# Nanobody substitutions against ribosomal protein bS20

Target, bacterial small ribosomal subunit protein bS20: MANHKSEIKRAKQNEVRRLRNRSNKSRVKTAVKAVRLTVAEAALDRIEADLNAAKSIIDRAAQKGVIHRRTAARKISRLTRLVNTAKQS

Starting nanobody (VHH): QLQLVESGGGLVQAGGSMRLSCAASRNTDDFGVGWHRQAPGKQRELVAKIYKTSTYYADSVKGRFTISRDNTKNTVYLQMNSLKVEDTAVYYCAALDMDRPQSYWGQGTQVTVSS

Modelled complex:
Amino acid sequence: MANHKSEIKRAKQNEVRRLRNRSNKSRVKTAVKAVRLTVAEAALDRIEADLNAAKSIIDRAAQKGVIHRRTAARKISRLTRLVNTAKQS
Amino acid sequence: QLQLVESGGGLVQAGGSMRLSCAASRNTDDFGVGWHRQAPGKQRELVAKIYKTSTYYADSVKGRFTISRDNTKNTVYLQMNSLKVEDTAVYYCAALDMDRPQSYWGQGTQVTVSS
Repeated sequence: MANHKSEIKRAKQNEVRRLRNRSNKSRVKTAVKAVRLTVAEAALDRIEADLNAAKSIIDRAAQKGVIHRRTAARKISRLTRLVNTAKQS
Repeated sequence: QLQLVESGGGLVQAGGSMRLSCAASRNTDDFGVGWHRQAPGKQRELVAKIYKTSTYYADSVKGRFTISRDNTKNTVYLQMNSLKVEDTAVYYCAALDMDRPQSYWGQGTQVTVSS
């Protein structure tokens, strides 16, 4: 029974972390989807801006520990290749 | 690991209509599928593109061409109406794997619009 107050505090901290992680993961998904949509719409005038924004969001999620750094690198590499391939077609 | 076969090209008079088909060897729901064309002595240009519910048309074909997809047949269509002599080209179907970025191309089909 010695740490009941400590366990309540830990539970609150876990819930705050869970909500922040969910929000950051959703932001990553939205940014990736935005790049994919820009490619699908052939909106070449916006494609570099959307790619750069997605890279920033993914990098920040990795810095916060929301996604693993290897996962972030893979997402960025695949988005970059998608954009480059779309520009050439 | 994706094969594309175009069909439906041929000779048509200006003002006429023609539908091109791009038959894929498997489902292309996760691909951006488009039609490109190349006239003699010119660079290849993107004409139309479809990915899920999103479509794109080059300014030169807007209002005359319609791209559509039938997933039950793994086929993408290009309906070309009000054809002009300048639409004469080889038309290529191309697919971009949106998840593993790779492009796949068909062999092309000739469209000739006579005046």

The site lay on two helical stretches of the target, around Arg36 to Glu41 and Arg78 to Ala86, and their adjoining loops. Initially the binder's CDR2 met the first stretch, while CDR3 spanned both. All structures and outcomes here were computed, not measured. Numbering is sequential along each chain, and the parent sequence means the best design at the time.

## CDR3 and CDR2 across the two helices

Leu96Ser was predicted to bind far worse than the starting sequence. In CDR3, Leu96 had rested against target Leu82, Thr85 and Ala86, and the variant could not be placed reliably. A small polar serine probably left that largely nonpolar patch uncovered.

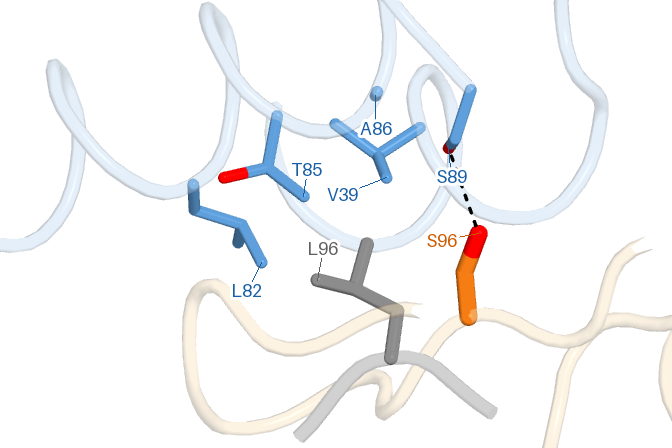
Leu96Ser near target Leu82, Thr85 and Ala86, with the old side chain gray, the new one orange and target residues blue. Only one of the repeated predictions is pictured each time, with dashes for its possible hydrogen bonds; the text follows the consensus of the predictions, so the two can differ.

Ser54Lys, in CDR2, scored level with the parent sequence and was not kept. Serine had only grazed target Leu37, Ala40 and Glu41. Lysine leaned on Leu37 but formed no salt bridge with the glutamate.

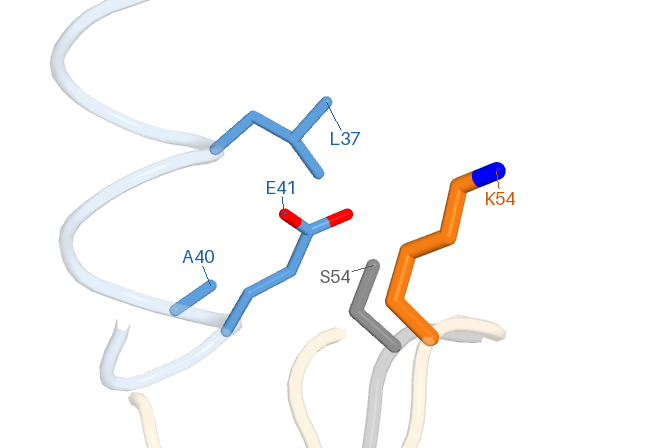
Ser54Lys beside target Leu37, Ala40 and Glu41.

Tyr51Thr/Tyr56Phe/Asp99Ser brought a predicted loss and an uncertain binding position. Binder Tyr51 had hydrogen-bonded to target Arg36 and covered Ala40, Tyr56 had lain against target Glu41 and Ala42, and Asp99 had formed a salt bridge with Arg36. Changing both of those partners of the arginine may have hurt, though no substitution was isolated.

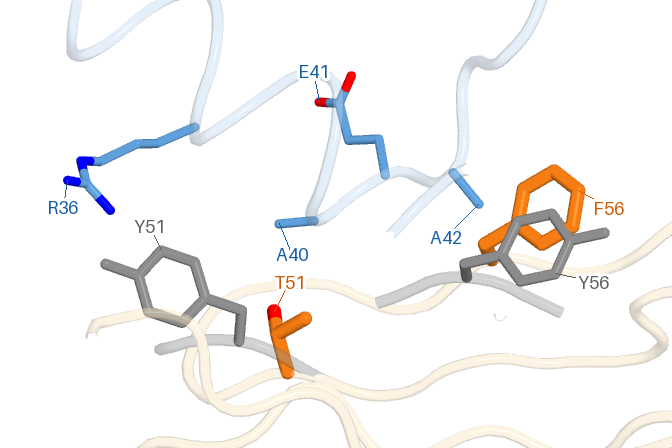
Tyr51Thr and Tyr56Phe with target Arg36, Ala40, Glu41 and Ala42.

Tyr51Phe left computed binding about unchanged, and the parent sequence stayed. Removing the hydroxyl ended the hydrogen bond to target Arg36 while the ring still covered Ala40, suggesting that this bond contributed little.

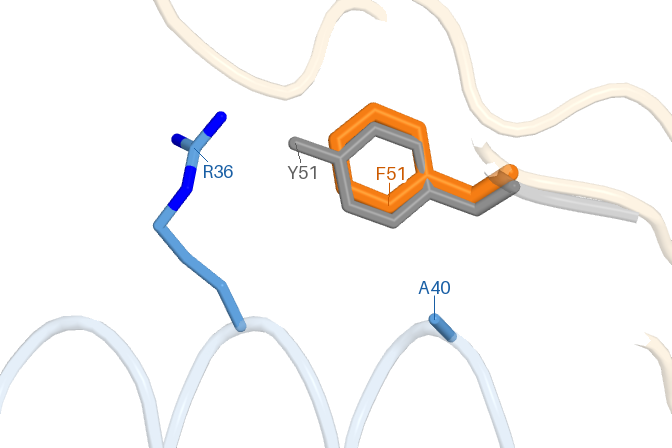
Tyr51Phe next to target Arg36 and Ala40.

## CDR1 and the nonpolar side of CDR3

Phe31Met scored about the same as the parent sequence and was set aside. Neither side chain at this CDR1 position touched the target steadily. Elsewhere, binder Met98 gained contact with target Ala40, and Tyr51 lost its bond to Arg36.

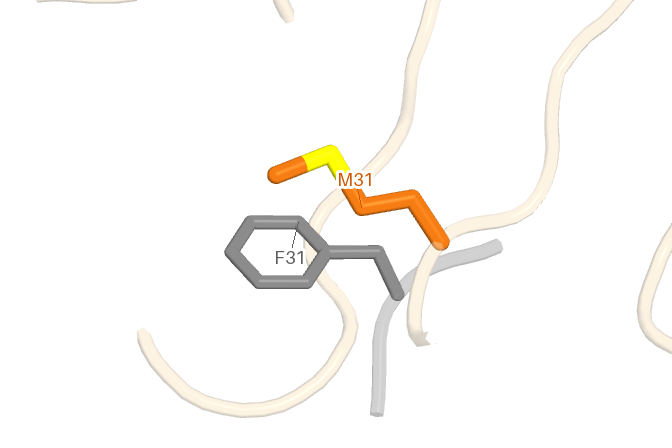
Phe31Met, with no target residue close enough to draw.

With Leu96Tyr, computed binding went down sharply. No dependable complex emerged once tyrosine replaced the leucine facing target Leu82, Thr85 and Ala86. Since serine had also fared badly, this spot seemed to need a medium-sized aliphatic side chain.

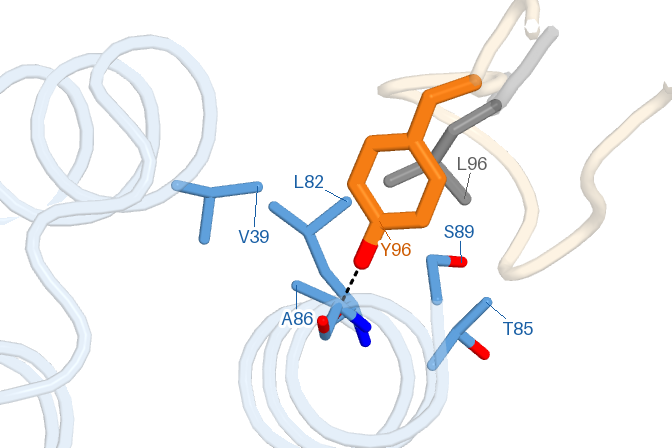
Leu96Tyr among target Val39, Leu82, Thr85 and Ala86.

Gly32Ser/Val33Met/Pro101Ile was predicted to bind better and became the parent sequence. Unlike glycine, Ser32 touched target Ala40 and hydrogen-bonded to its backbone. Met33, like valine, made no lasting contact. Ile101 kept proline's contacts with target Arg81 and Leu82 and reached Arg78, plausibly because isoleucine suits the aliphatic stems of arginines.

Binder His36 also gained a hydrogen bond to the target's Ser89 backbone, and the Asp99 backbone gained one to Arg78. Meanwhile Tyr51 lost its bond to target Arg36, and Leu96 eased away from Thr85 and Ala86. The credit could not be divided among the substitutions.

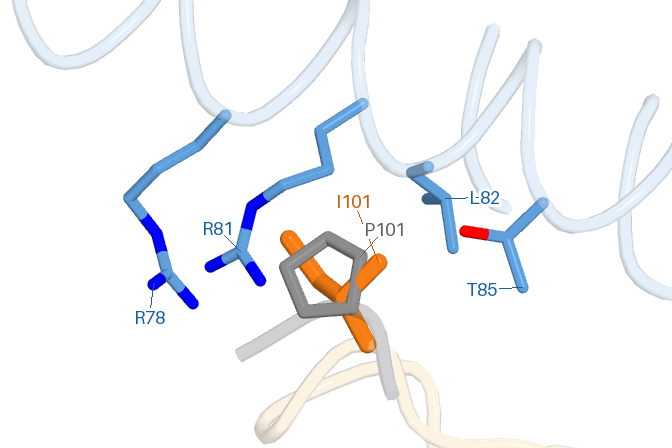
Pro101Ile against target Arg78, Arg81, Leu82 and Thr85.

## CDR2 near target Glu41 and CDR3 near target Leu82

Tyr51Ile/Ser54Lys/Met98Phe scored far below the new parent sequence, with no settled placement. Tyr51 had covered target Leu37 and Ala40, and Ser54 had hydrogen-bonded to Glu41. Met98 had nestled among target Arg36, Ala40 and Leu82, its backbone bonded to Arg36. A rigid ring may fit there less readily than flexible methionine, but the other substitutions could also have been responsible.

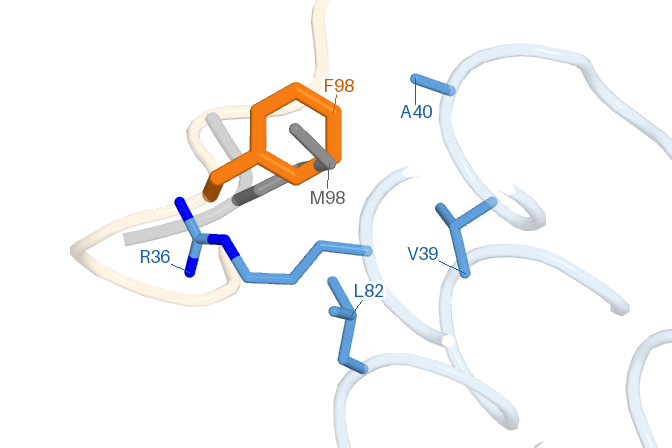
Met98Phe amid target Arg36, Val39, Ala40 and Leu82.

A large predicted loss followed Tyr56Phe/Leu96Thr/Ile101Gln, and the binding mode became unclear. Tyr56 had contacted target Ala42, Leu96 had brushed Val39, Leu82 and Thr85, and Ile101 had lain along Arg78, Arg81 and Leu82. Adding polar groups around target Leu82 was one possible cause.

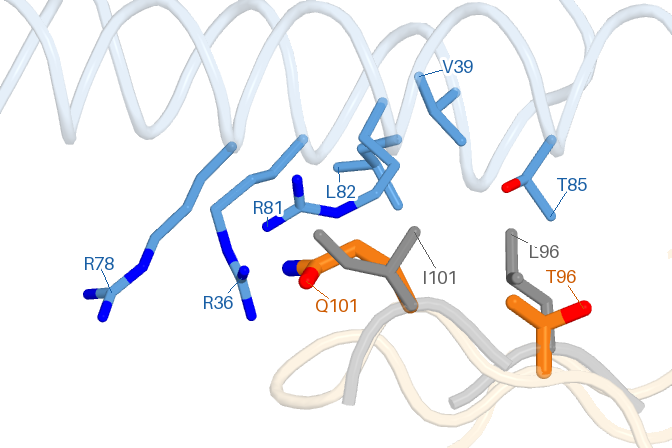
Leu96Thr and Ile101Gln near target Val39, Arg78, Arg81, Leu82 and Thr85.

Ser54Thr made no appreciable difference to the score, so serine stayed. Threonine still touched target Glu41 but lacked serine's hydrogen bond, which therefore appeared dispensable.

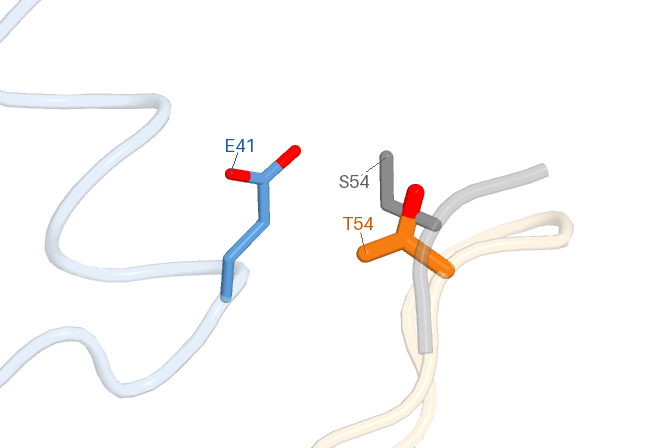
Ser54Thr beside target Glu41.

Tyr56Arg was superior by the score and was carried forward. Tyrosine had rested on target Ala42, whereas arginine also reached Ala43 and hydrogen-bonded to the Glu41 backbone. Its length and hydrogen-bond donors apparently outweighed the nearby like charge of target Arg46. The gain also came despite lost bonds from binder His36 and Lys49 to the target backbone at Ser89 and Val39, respectively.

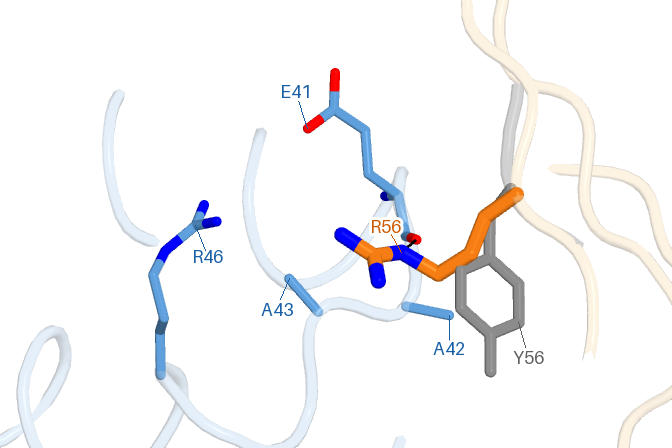
Tyr56Arg with target Glu41, Ala42, Ala43 and Arg46.

## Target Ala40 and the flanking binder loops

Ser32Asp was predicted to bind much worse than the parent sequence, which now held Arg56. Aspartate still touched target Ala40 but lost the backbone hydrogen bond, and its charge was probably costly to strip of water beside an alanine. Binder Ser54 left target Glu41 and Arg56 left Ala43, and new packing by binder Lys49, Arg56 and Met98 did not compensate.

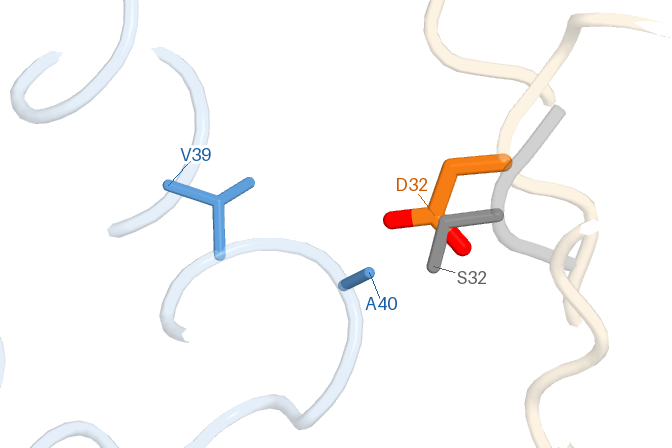
Ser32Asp near target Val39 and Ala40.

Tyr51Asn/Ser54Tyr/Ser103Trp was far inferior by the score and gave no trustworthy complex. It removed the ring covering target Leu37 and Ala40, and put bulky aromatics where Ser54 had bonded to target Glu41 and CDR3's Ser103 had skimmed Thr85. Either lost packing or crowding could have contributed.

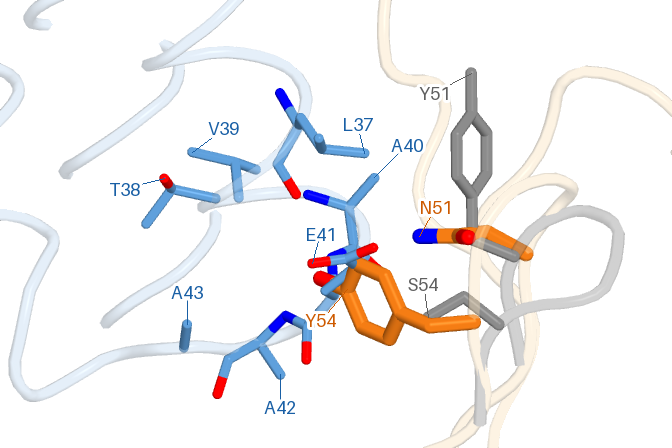
Tyr51Asn and Ser54Tyr laid onto the parent's pose, with target Leu37 through Ala43.

Computed binding fell steeply with Arg56Met/Asp99Gln/Ile101Gln. Met56 hardly reached target Glu41 and Ala42, and neutral Gln99 lost both the Arg36 salt bridge and the backbone bond to Arg78. Gln101 kept target Arg81 and Leu82 and bonded through its backbone to Thr85, but let go of Arg78. Several anchors weakened together, so none could be blamed alone.

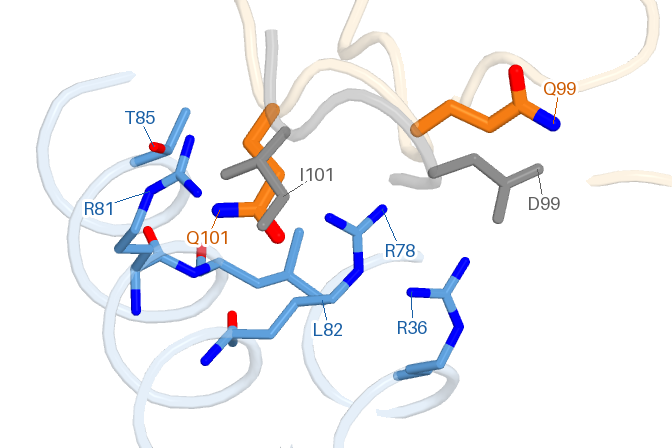
Asp99Gln and Ile101Gln with target Arg36, Arg78, Arg81, Leu82 and Thr85.

Ser32Gly/Ser54Tyr/Arg100Ser produced a large predicted loss, and the binder shifted. Gly32 gave up serine's hold on target Ala40, while Tyr54 traded the Glu41 hydrogen bond for packing across Leu37, Ala40 and Glu41. CDR3 position 100 remained marginal, and binder Lys49, Arg56 and Met98 each lost packing. The bulky tyrosine may have displaced its neighbors, though it was never tested alone.

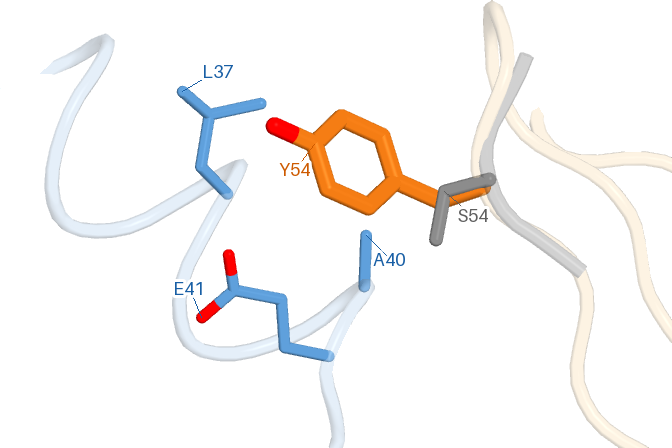
Ser54Tyr with target Leu37, Ala40 and Glu41, the old binder laid onto the new pose.

Ser32Pro scored above the parent sequence and was kept. Proline lay against target Ala40 without serine's hydrogen bond. Binder His36 regained its bond to the target's Ser89 backbone, while Ser54 lost its bond to Glu41. A compact nonpolar ring may suit the alanine and stiffen CDR1, which would imply that aspartate had suffered more from its charge than from the missing bond.

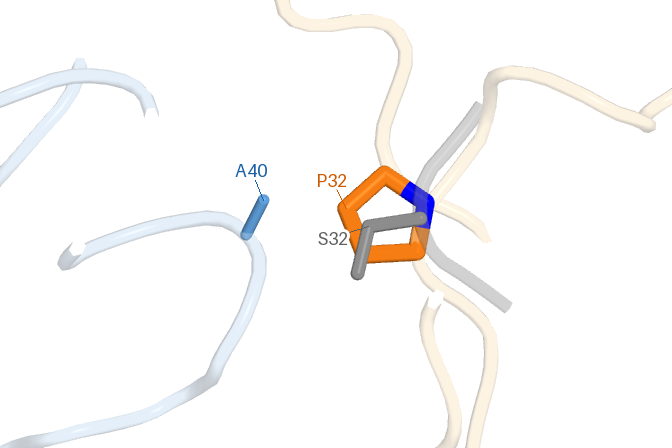
Ser32Pro against target Ala40.

## The whole interface

The best design carried Gly32Pro/Val33Met/Tyr56Arg/Pro101Ile and was predicted to bind far better than the start, with a confidently modelled interface.

Its sequence: QLQLVESGGGLVQAGGSMRLSCAASRNTDDFPMGWHRQAPGKQRELVAKIYKTSTRYADSVKGRFTISRDNTKNTVYLQMNSLKVEDTAVYYCAALDMDRIQSYWGQGTQVTVSS

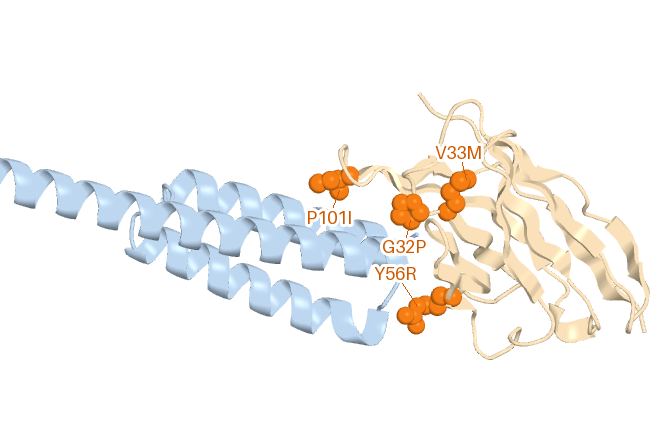
The final complex, with the target pale blue, the binder pale orange and side chains that differ from the start as orange spheres.

The predictions favored nonpolar cover for target Leu37, Ala40 and Leu82, with polar contacts around it. Single substitutions supported a compact, uncharged residue at binder position 32, preferably proline, an arginine at 56 reaching the target backbone near Ala42, and leucine at 96, although its contacts later loosened. Position 51 accepted either tyrosine or phenylalanine, and 54 tolerated threonine or lysine.

Contacts and combined substitutions pointed less firmly to Met98 between the helices, Asp99 paired with target Arg36, and Ile101 along target Arg78, Arg81 and Leu82. The predictions disfavored aspartate at 32 and serine or tyrosine at 96. They also went against combinations that removed the ring at 51, put tyrosine at 54, neutralized 99 or made 101 polar.